The starting design was a 70-residue minibinder with three helices, set against NirD, the small subunit of a bacterial nitrite reductase.

Target sequence: MQFSQSIATTWITVCSLEDIIPNTGVCALVNDQQVAIFRVGQDQLYAIDNYDPFSKAYVLSRGIVGDRNGIPKVASPIYKQNFNLKTGECFDDSAVTIRTFAVQLIDNQVQIGLS

Starting binder: QINFTDDPKNLKIIKKNLKKDPEKAKELYEEQKKEFDELLSNKGKYLSEETKRFYFQLIKLMKEVYEEFQ

Modelled complex:
Amino acid sequence: MQFSQSIATTWITVCSLEDIIPNTGVCALVNDQQVAIFRVGQDQLYAIDNYDPFSKAYVLSRGIVGDRNGIPKVASPIYKQNFNLKTGECFDDSAVTIRTFAVQLIDNQVQIGLS
Amino acid sequence: QINFTDDPKNLKIIKKNLKKDPEKAKELYEEQKKEFDELLSNKGKYLSEETKRFYFQLIKLMKEVYEEFQ
Repeated sequence: MQFSQSIATTWITVCSLEDIIPNTGVCALVNDQQVAIFRVGQDQLYAIDNYDPFSKAYVLSRGIVGDRNGIPKVASPIYKQNFNLKTGECFDDSAVTIRTFAVQLIDNQVQIGLS
Repeated sequence: QINFTDDPKNLKIIKKNLKKDPEKAKELYEEQKKEFDELLSNKGKYLSEETKRFYFQLIKLMKEVYEEFQ
């Protein structure tokens, strides 16, 4: 559960939880934005921009999920930079942060919040 | 609703960028091939079939770019 304090004006249902294999990511197109959605363990969900600023390709959903000292992360499949799934911060370059999205699980449906 | 497939333009973008630096493409191919072969062998990594397919396509593309500039 992450930052329910954010004000999301529109929630968009993208899939059921079971559509995402645990410890993997999928990409959803939400209002013309490619959102990478990661399922960590049974029901922890994180959503980040699918755009990888290092490779300039929309590929982060295919990255390898892991953790660093208990902090969930994804490694980009191209040049392998690691992104903090909670914050969008790049562990390998402190000057780089990518957008995160509000995500929630309601009645087994995965929803992305846009504001 | 929304599909979960890869953006069809990704391989074109990656190929274009790799062609700008063919020596990097060779390094990426060799490293990625080795790491992916190890991941498949261990079965301990959580990879979906879609992710496996993506990596096979990526490795093939890196090899093609490297070989094109030989």

Every structure and binding outcome here was computed, and none was measured.

The binder's N-terminal tail lay by target V26 and R62, and helix 1 followed the target loop from S55 to V59. Helix 2 reached target Y79 and K80. From helix 3, F54, Y55 and L58 packed around target P77 and its nonpolar neighbours V59, I64 and I78.

## Round 1: N3D+A25T+Y46Q

With N3D+A25T+Y46Q, the binder was predicted to bind better, and it became the current lead. N3 had only grazed the target, whereas D3 formed a salt bridge with target R62 and a backbone hydrogen bond with C27. Binder F4 also paired with C27, giving up its bond to R62. Q46 rested on target I21, and position 25 stayed out of contact. Anchoring the tail plausibly helped, though no substitution was tested alone.

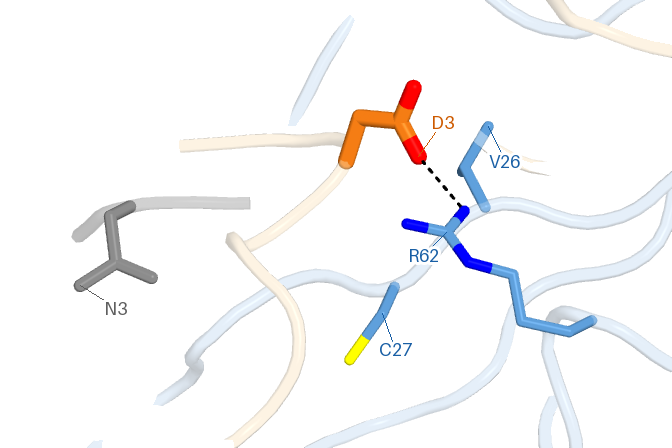
N3D near target V26, C27 and R62, with the old binder laid onto the new pose (old side chain gray, new orange, target blue). Dashes in these pictures mark polar contacts in a single prediction; the text follows the consensus of the predictions, so the two can differ.

## Round 2: F4V+T51D+Y55W

F4V+T51D+Y55W came out ahead in predicted binding and took over as the current lead. D51 turned a glancing contact into another salt bridge with target R62. W55 did what the tyrosine had done, bonding to the R62 backbone and covering target I64 and P77. V4 kept only the packing on target L29. The extra acid beside an arginine is an appealing explanation, but the three changes came together.

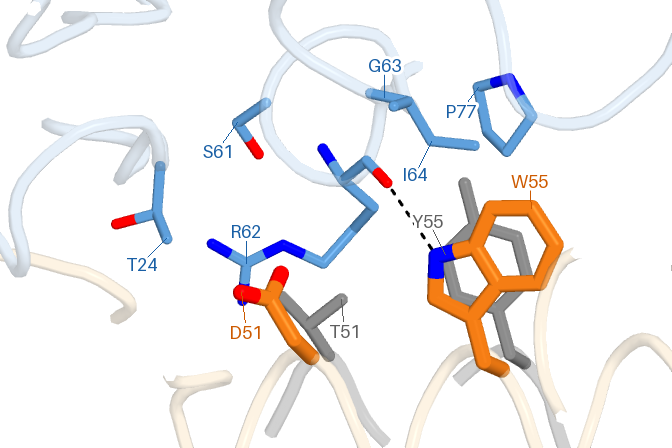
Y55W and T51D with target S61, R62, I64 and P77.

## Round 3: I14T+L28K+S48G

I14T+L28K+S48G loosened the modelled grip greatly and was dropped. I14 had packed on target A57 and I78, while the smaller, polar T14 only brushed the loop. K28 still lay against target Y79, G48 lost faint contacts, and binder N17 no longer bonded to target S55. Lost nonpolar packing at 14 may have been the main cost.

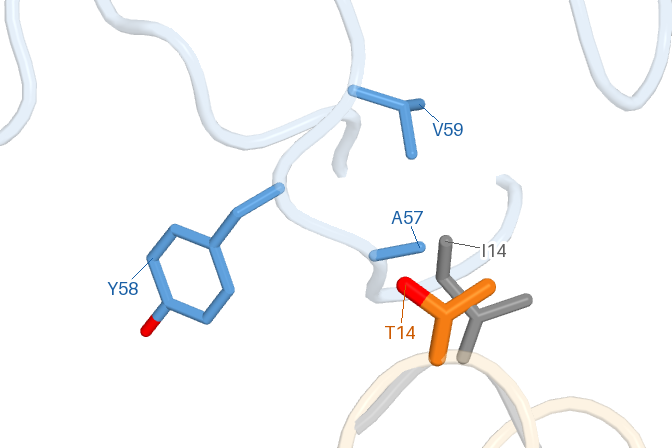
I14T by target A57, Y58 and V59, with the old binder laid onto the new pose.

## Round 4: Q46I+L58D

Q46I+L58D was expected to make binding far weaker, and the variant could not be placed reliably on the target. Q46 had been peripheral, but L58 had sat on target P77 and I78. Burying a carboxylate against those nonpolar side chains would be costly, which makes L58D the likelier cause.

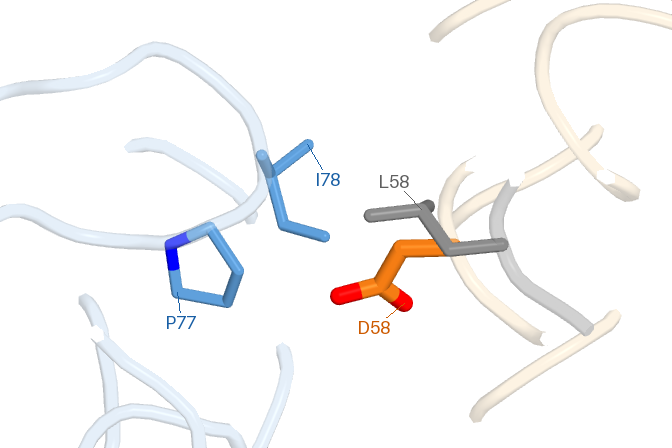
L58D by target P77 and I78, with the variant laid onto the earlier design's pose.

## Round 5: D3Y+S48W+W55L

Given D3Y+S48W+W55L, predicted binding fell far short of the current lead, with no trustworthy pose. Tyrosine could not replace D3's salt bridge to target R62, and leucine lacks the ring NH with which W55 could bond to the R62 backbone. S48W added bulk where serine had hardly touched. Any of these could have contributed.

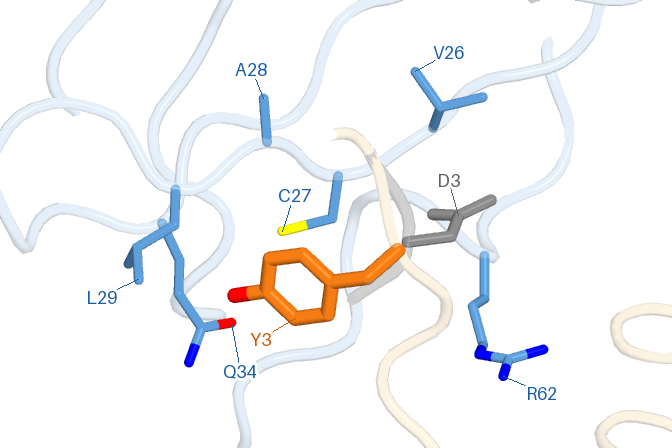
D3Y with target V26, C27 and R62.

## Round 6: V4A+F54Y

With V4A+F54Y, the binder was predicted to bind far worse, again without a dependable pose. V4 had packed on target L29, and F54 on V59, R62 and P77. The added hydroxyl may not have fitted that snug site, although trimming the valine could also have loosened the tail.

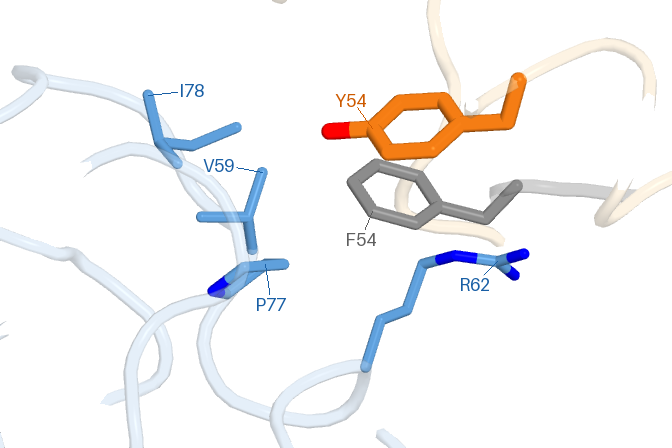
F54Y with target V59, R62, P77 and I78.

## Round 7: L39M+L58A

L39M+L58A came out far behind in predicted binding. The pose shifted: M39 lost the leucine's contact with target I64, A58 no longer reached P77 and I78, and the tail shed contacts too. Alanine adds no charge, so together with round 4 this suggested that position 58 needs nonpolar bulk.

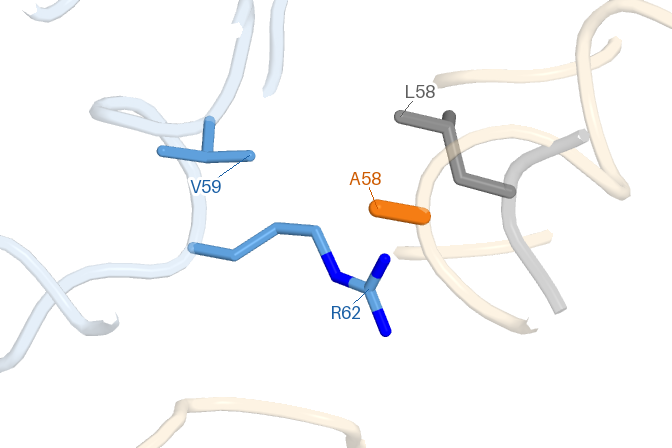
L58A near target V59 and R62, with the old binder laid onto the new pose.

## Round 8: I2F+F54Q

I2F+F54Q loosened the predicted grip severely, leaving no credible pose. I2 had packed on target C15, D19 and V26, where a phenyl ring might have been too large. Glutamine at 54 replaced the broad aromatic face on target V59, R62 and P77 with a flexible polar chain, probably a poor match.

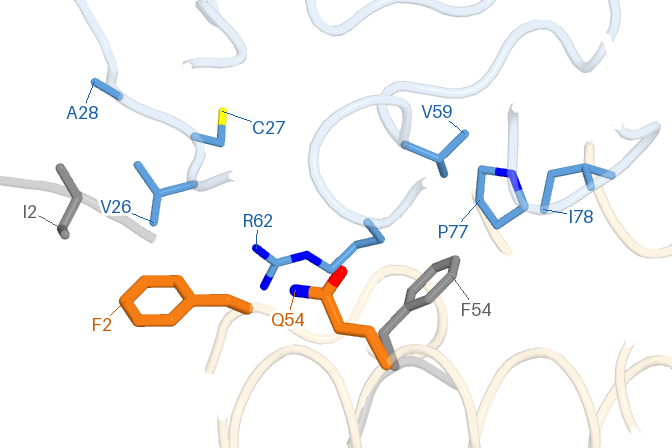
I2F and F54Q by target V26, V59, R62 and P77, with the variant laid onto the earlier design's pose.

## Round 9: E35Q+Q46E+L58R

For E35Q+Q46E+L58R, the expectation was much weaker binding, and no pose could be trusted. E35 had leaned on target I64, while Q46 had contributed little contact. Arginine at 58 brought a charge to target P77 and I78, and that patch appeared to welcome it no more than aspartate.

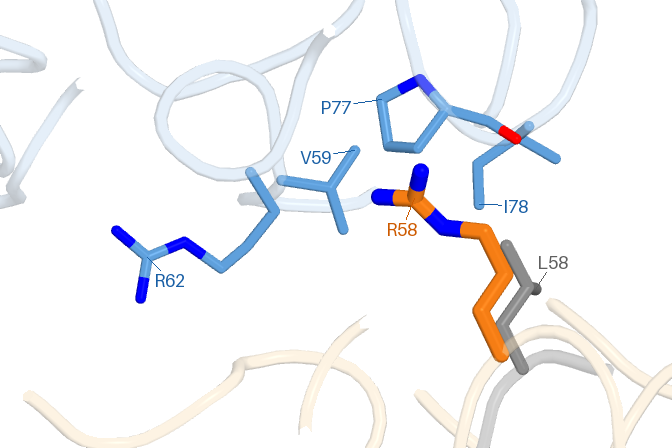
L58R by target V59, R62, P77 and I78, with the variant laid onto the earlier design's pose.

## Round 10: D3Y+I14V+F54A

Given D3Y+I14V+F54A, the variant was expected to fall far short of the current lead. It docked differently, with Y3 against target N23 and V65 to D67, while V14 and A54 made no lasting contact. Three anchors had changed at once, so the new contacts probably reflected loss of the original fit.

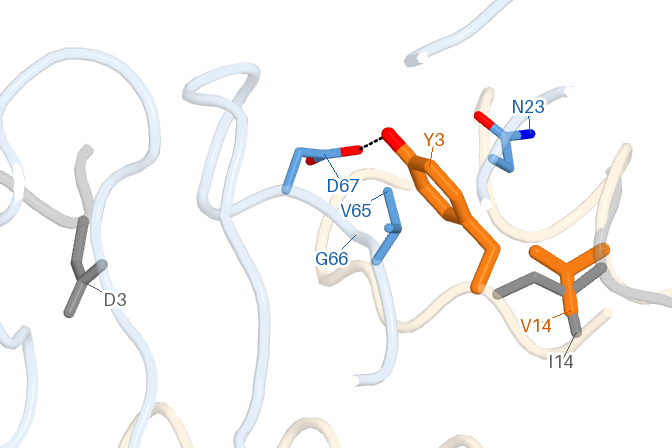
D3Y and I14V with target N23, V65, G66 and D67, with the old binder laid onto the new pose.

## Round 11: L18I+E35A+S48A

With L18I+E35A+S48A, the binder was predicted to bind about as before, so the current lead stayed. I18 packed on target Y79, which leucine had only skimmed, while A35 gave up most of its contact with I64. A48 remained marginal. These edge positions seemed tolerant, or small gains and losses cancelled.

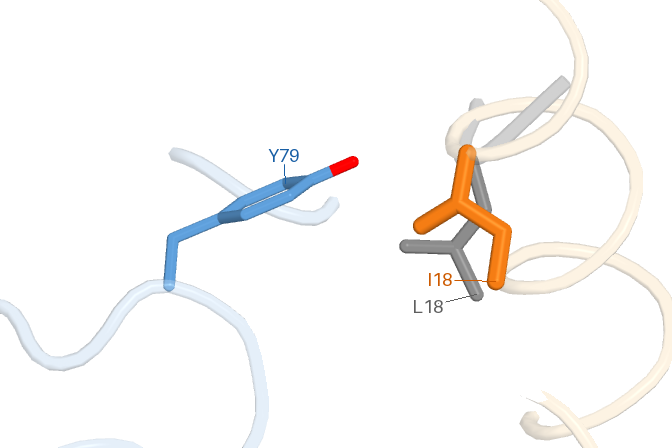
L18I with target Y79.

## Round 12: D3W+Q32A+D51Y

D3W+Q32A+D51Y came out behind in predicted binding and was not kept. W3 packed on target D19 and C27, and Y51 bonded to the backbone of R62 and G63, but both salt bridges from these positions to R62 were gone. A32 lost its contacts with target P77 and K80. The new aromatic contacts apparently did not make up for the missing polar ones.

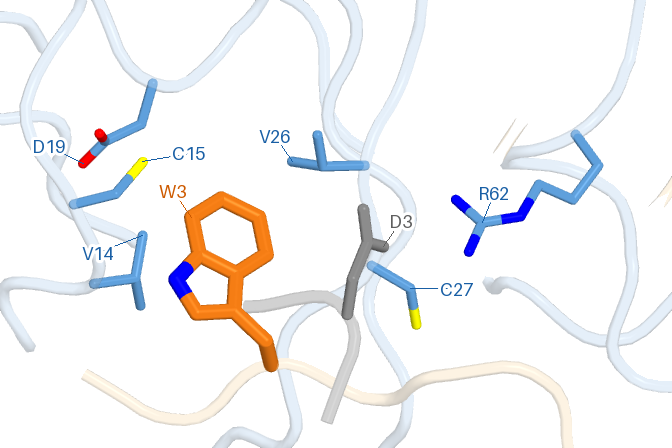
D3W with target D19, V26, C27 and R62.

## Round 13: K24R+Q32T

K24R+Q32T tightened the modelled grip, and this variant became the current lead. K24 had made no lasting contact, but R24 packed on target Y79, a ring well suited to arginine's flat guanidinium group. T32 traded glutamine's bond to the target P77 backbone for one to K80. Salt bridges also appeared from binder E35 to target K80 and from binder D7 to target R62. Either substitution, or both, could have supplied the gain.

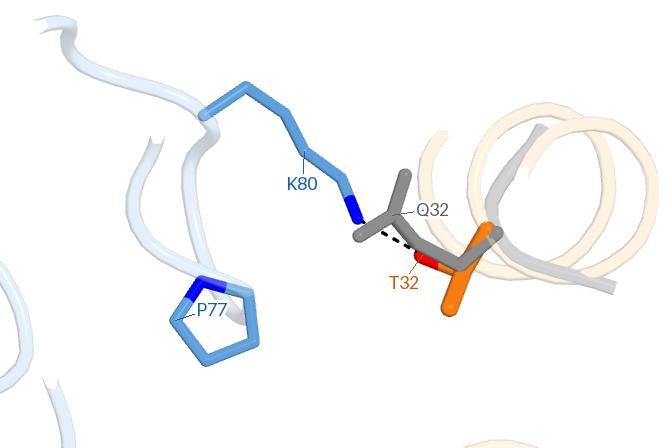
Q32T with target P77 and K80.

## Round 14: N17E+F56E

N17E+F56E was expected to make binding neither much stronger nor much weaker, and was not carried forward. N17 had only brushed the target, and E17 lay against target K56 without forming a salt bridge. Position 56 of the binder touched the target with neither side chain, which may explain why so drastic a swap was tolerated.

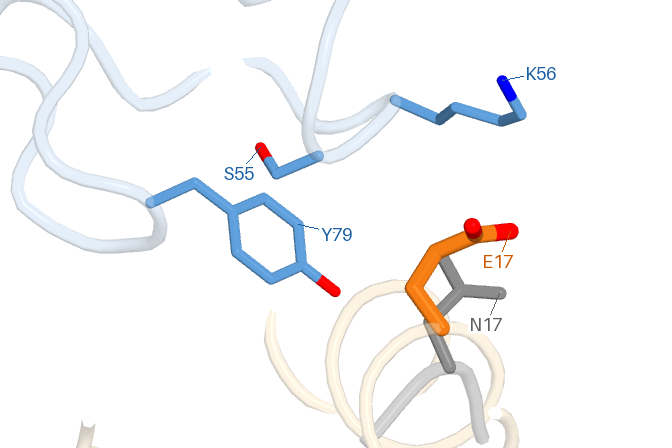
N17E with target S55, K56 and Y79.

## Round 15: D3K+L18R+L28M

Given D3K+L18R+L28M, predicted binding fell well below the current lead's. R18 and M28 both packed on target Y79. K3 touched target V26 but lost the backbone bond to C27 and the salt bridge to R62. Placing a positive charge near that arginine was the likeliest problem, consistent with the other replacements of D3.

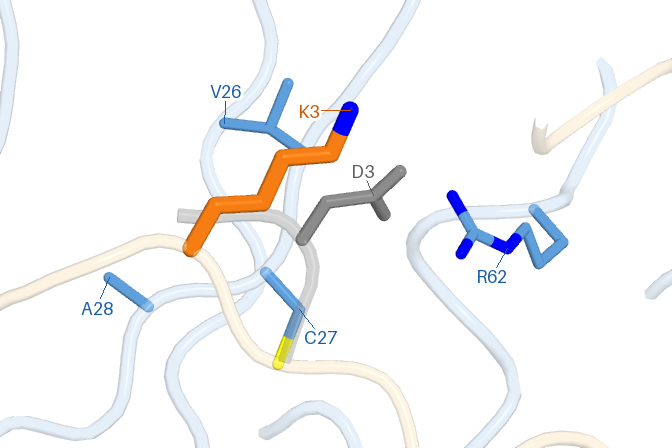
D3K with target V26, C27, A28 and R62.

## Round 16: L39Y+K43P

With L39Y+K43P, the binder was predicted to bind much the same, leaving the current lead in place. Y39 kept the packing on target I64 and added a hydrogen bond to the N23 backbone, while binder E35 lost its contact with I64. Position 43 stayed clear of the target. There seemed to be room for a ring at 39, but no net benefit.

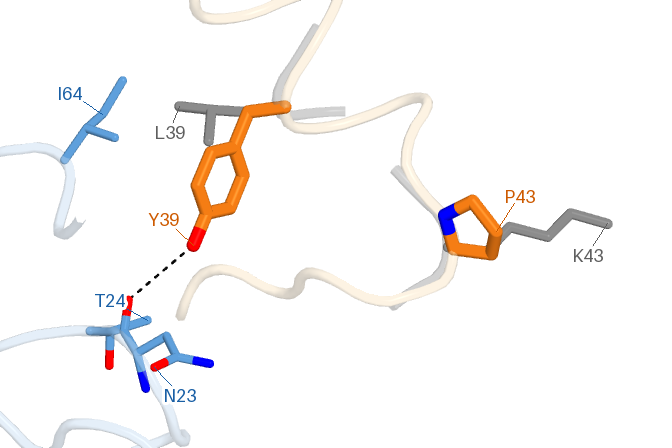
L39Y and K43P with target N23, T24 and I64.

## Round 17: Q1N+W55Y

Q1N+W55Y came out about level in predicted binding and was not adopted. Position 1 hardly touched the target in either form. Y55 kept the bond to the target R62 backbone and the packing on P77, though not on I64. Either hydrogen-bonding aromatic seemed to serve, suggesting that tryptophan was not the main source of the gain in round 2.

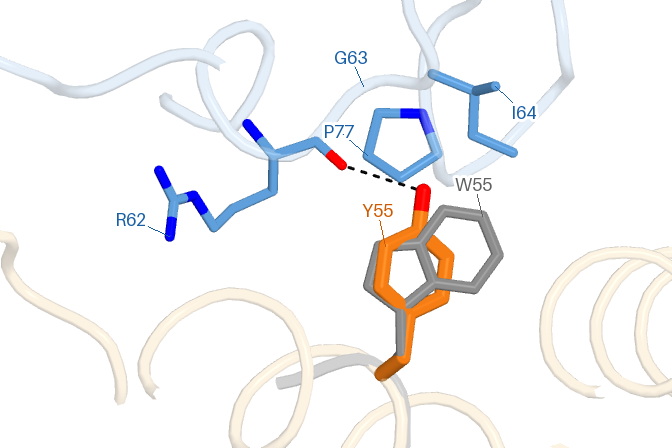
W55Y with target R62, G63, I64 and P77.

## Round 18: E50N+F54R+M62H

E50N+F54R+M62H loosened the predicted grip drastically, and no convincing pose emerged. Binder E50 and M62 had made only faint contacts. F54R put a positive charge against target R62 and the nonpolar V59 and P77, which probably explains most of the loss.

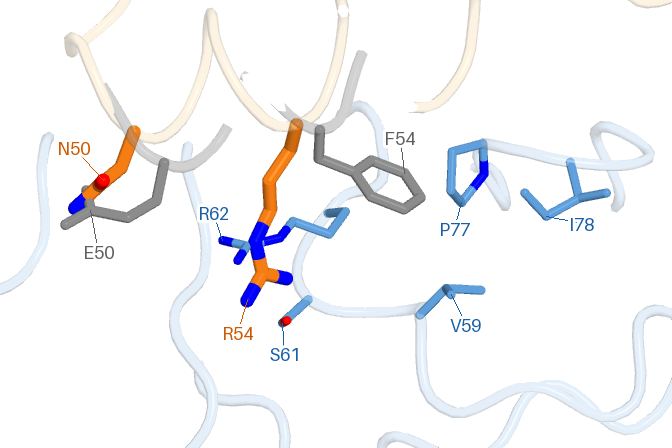
F54R and E50N by target V59, R62 and P77, with the variant laid onto the earlier design's pose.

## Round 19: D7R+E35S+W55Y

D7R+E35S+W55Y was expected to leave binding roughly unchanged and did not displace the current lead. R7 lost the salt bridge to target R62 and S35 the one to K80, while Y55 again held the R62 backbone and P77. Those two salt bridges therefore looked dispensable, perhaps because D3 and D51 still served R62, and T32 still served K80.

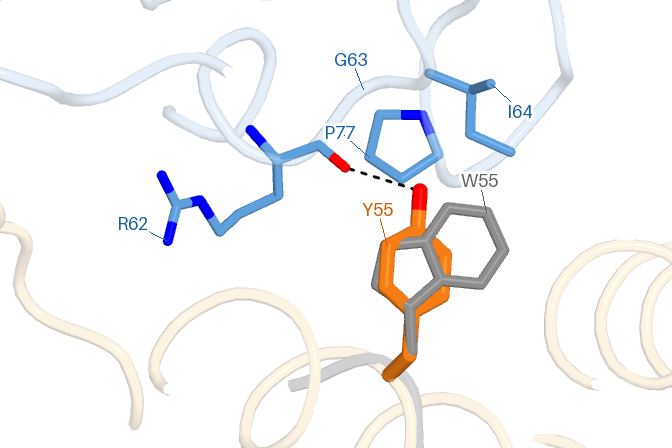
W55Y with target R62, G63, I64 and P77.

## The best design and what NirD favors

The best design came from round 13 and carried N3D+F4V+K24R+A25T+Q32T+Y46Q+T51D+Y55W. It was predicted to bind far better than the start, with a confidently modelled interface.

Final binder: QIDVTDDPKNLKIIKKNLKKDPERTKELYEETKKEFDELLSNKGKQLSEEDKRFWFQLIKLMKEVYEEFQ

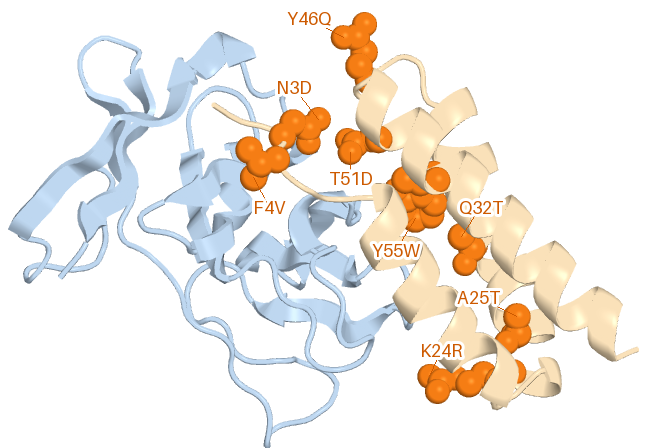
The whole final complex, with the target pale blue, the binder pale orange and side chains that differ from the start as orange spheres.

The predictions favor a nonpolar core on target V59, I64, P77 and I78: phenylalanine at binder position 54, leucine at 58, tryptophan or tyrosine at 55, and isoleucine at 14. Around it, they favor aspartates at 3 and 51 to meet target R62, with the tail's backbone paired to target C27 and I2 and V4 packing alongside. At target Y79 and K80, the preferred pair was R24 with T32. Binder positions 7, 17, 35, 39, 43 and 56 accepted at least some changes.

What the predictions argue against is shrinking the core side chains, making them polar or charged, or putting an aromatic or lysine at position 3. Every variant that altered F54 or L58 was predicted to bind far worse. Because substitutions always came in groups, these preferences remain inferences, firmest where the same pattern recurred.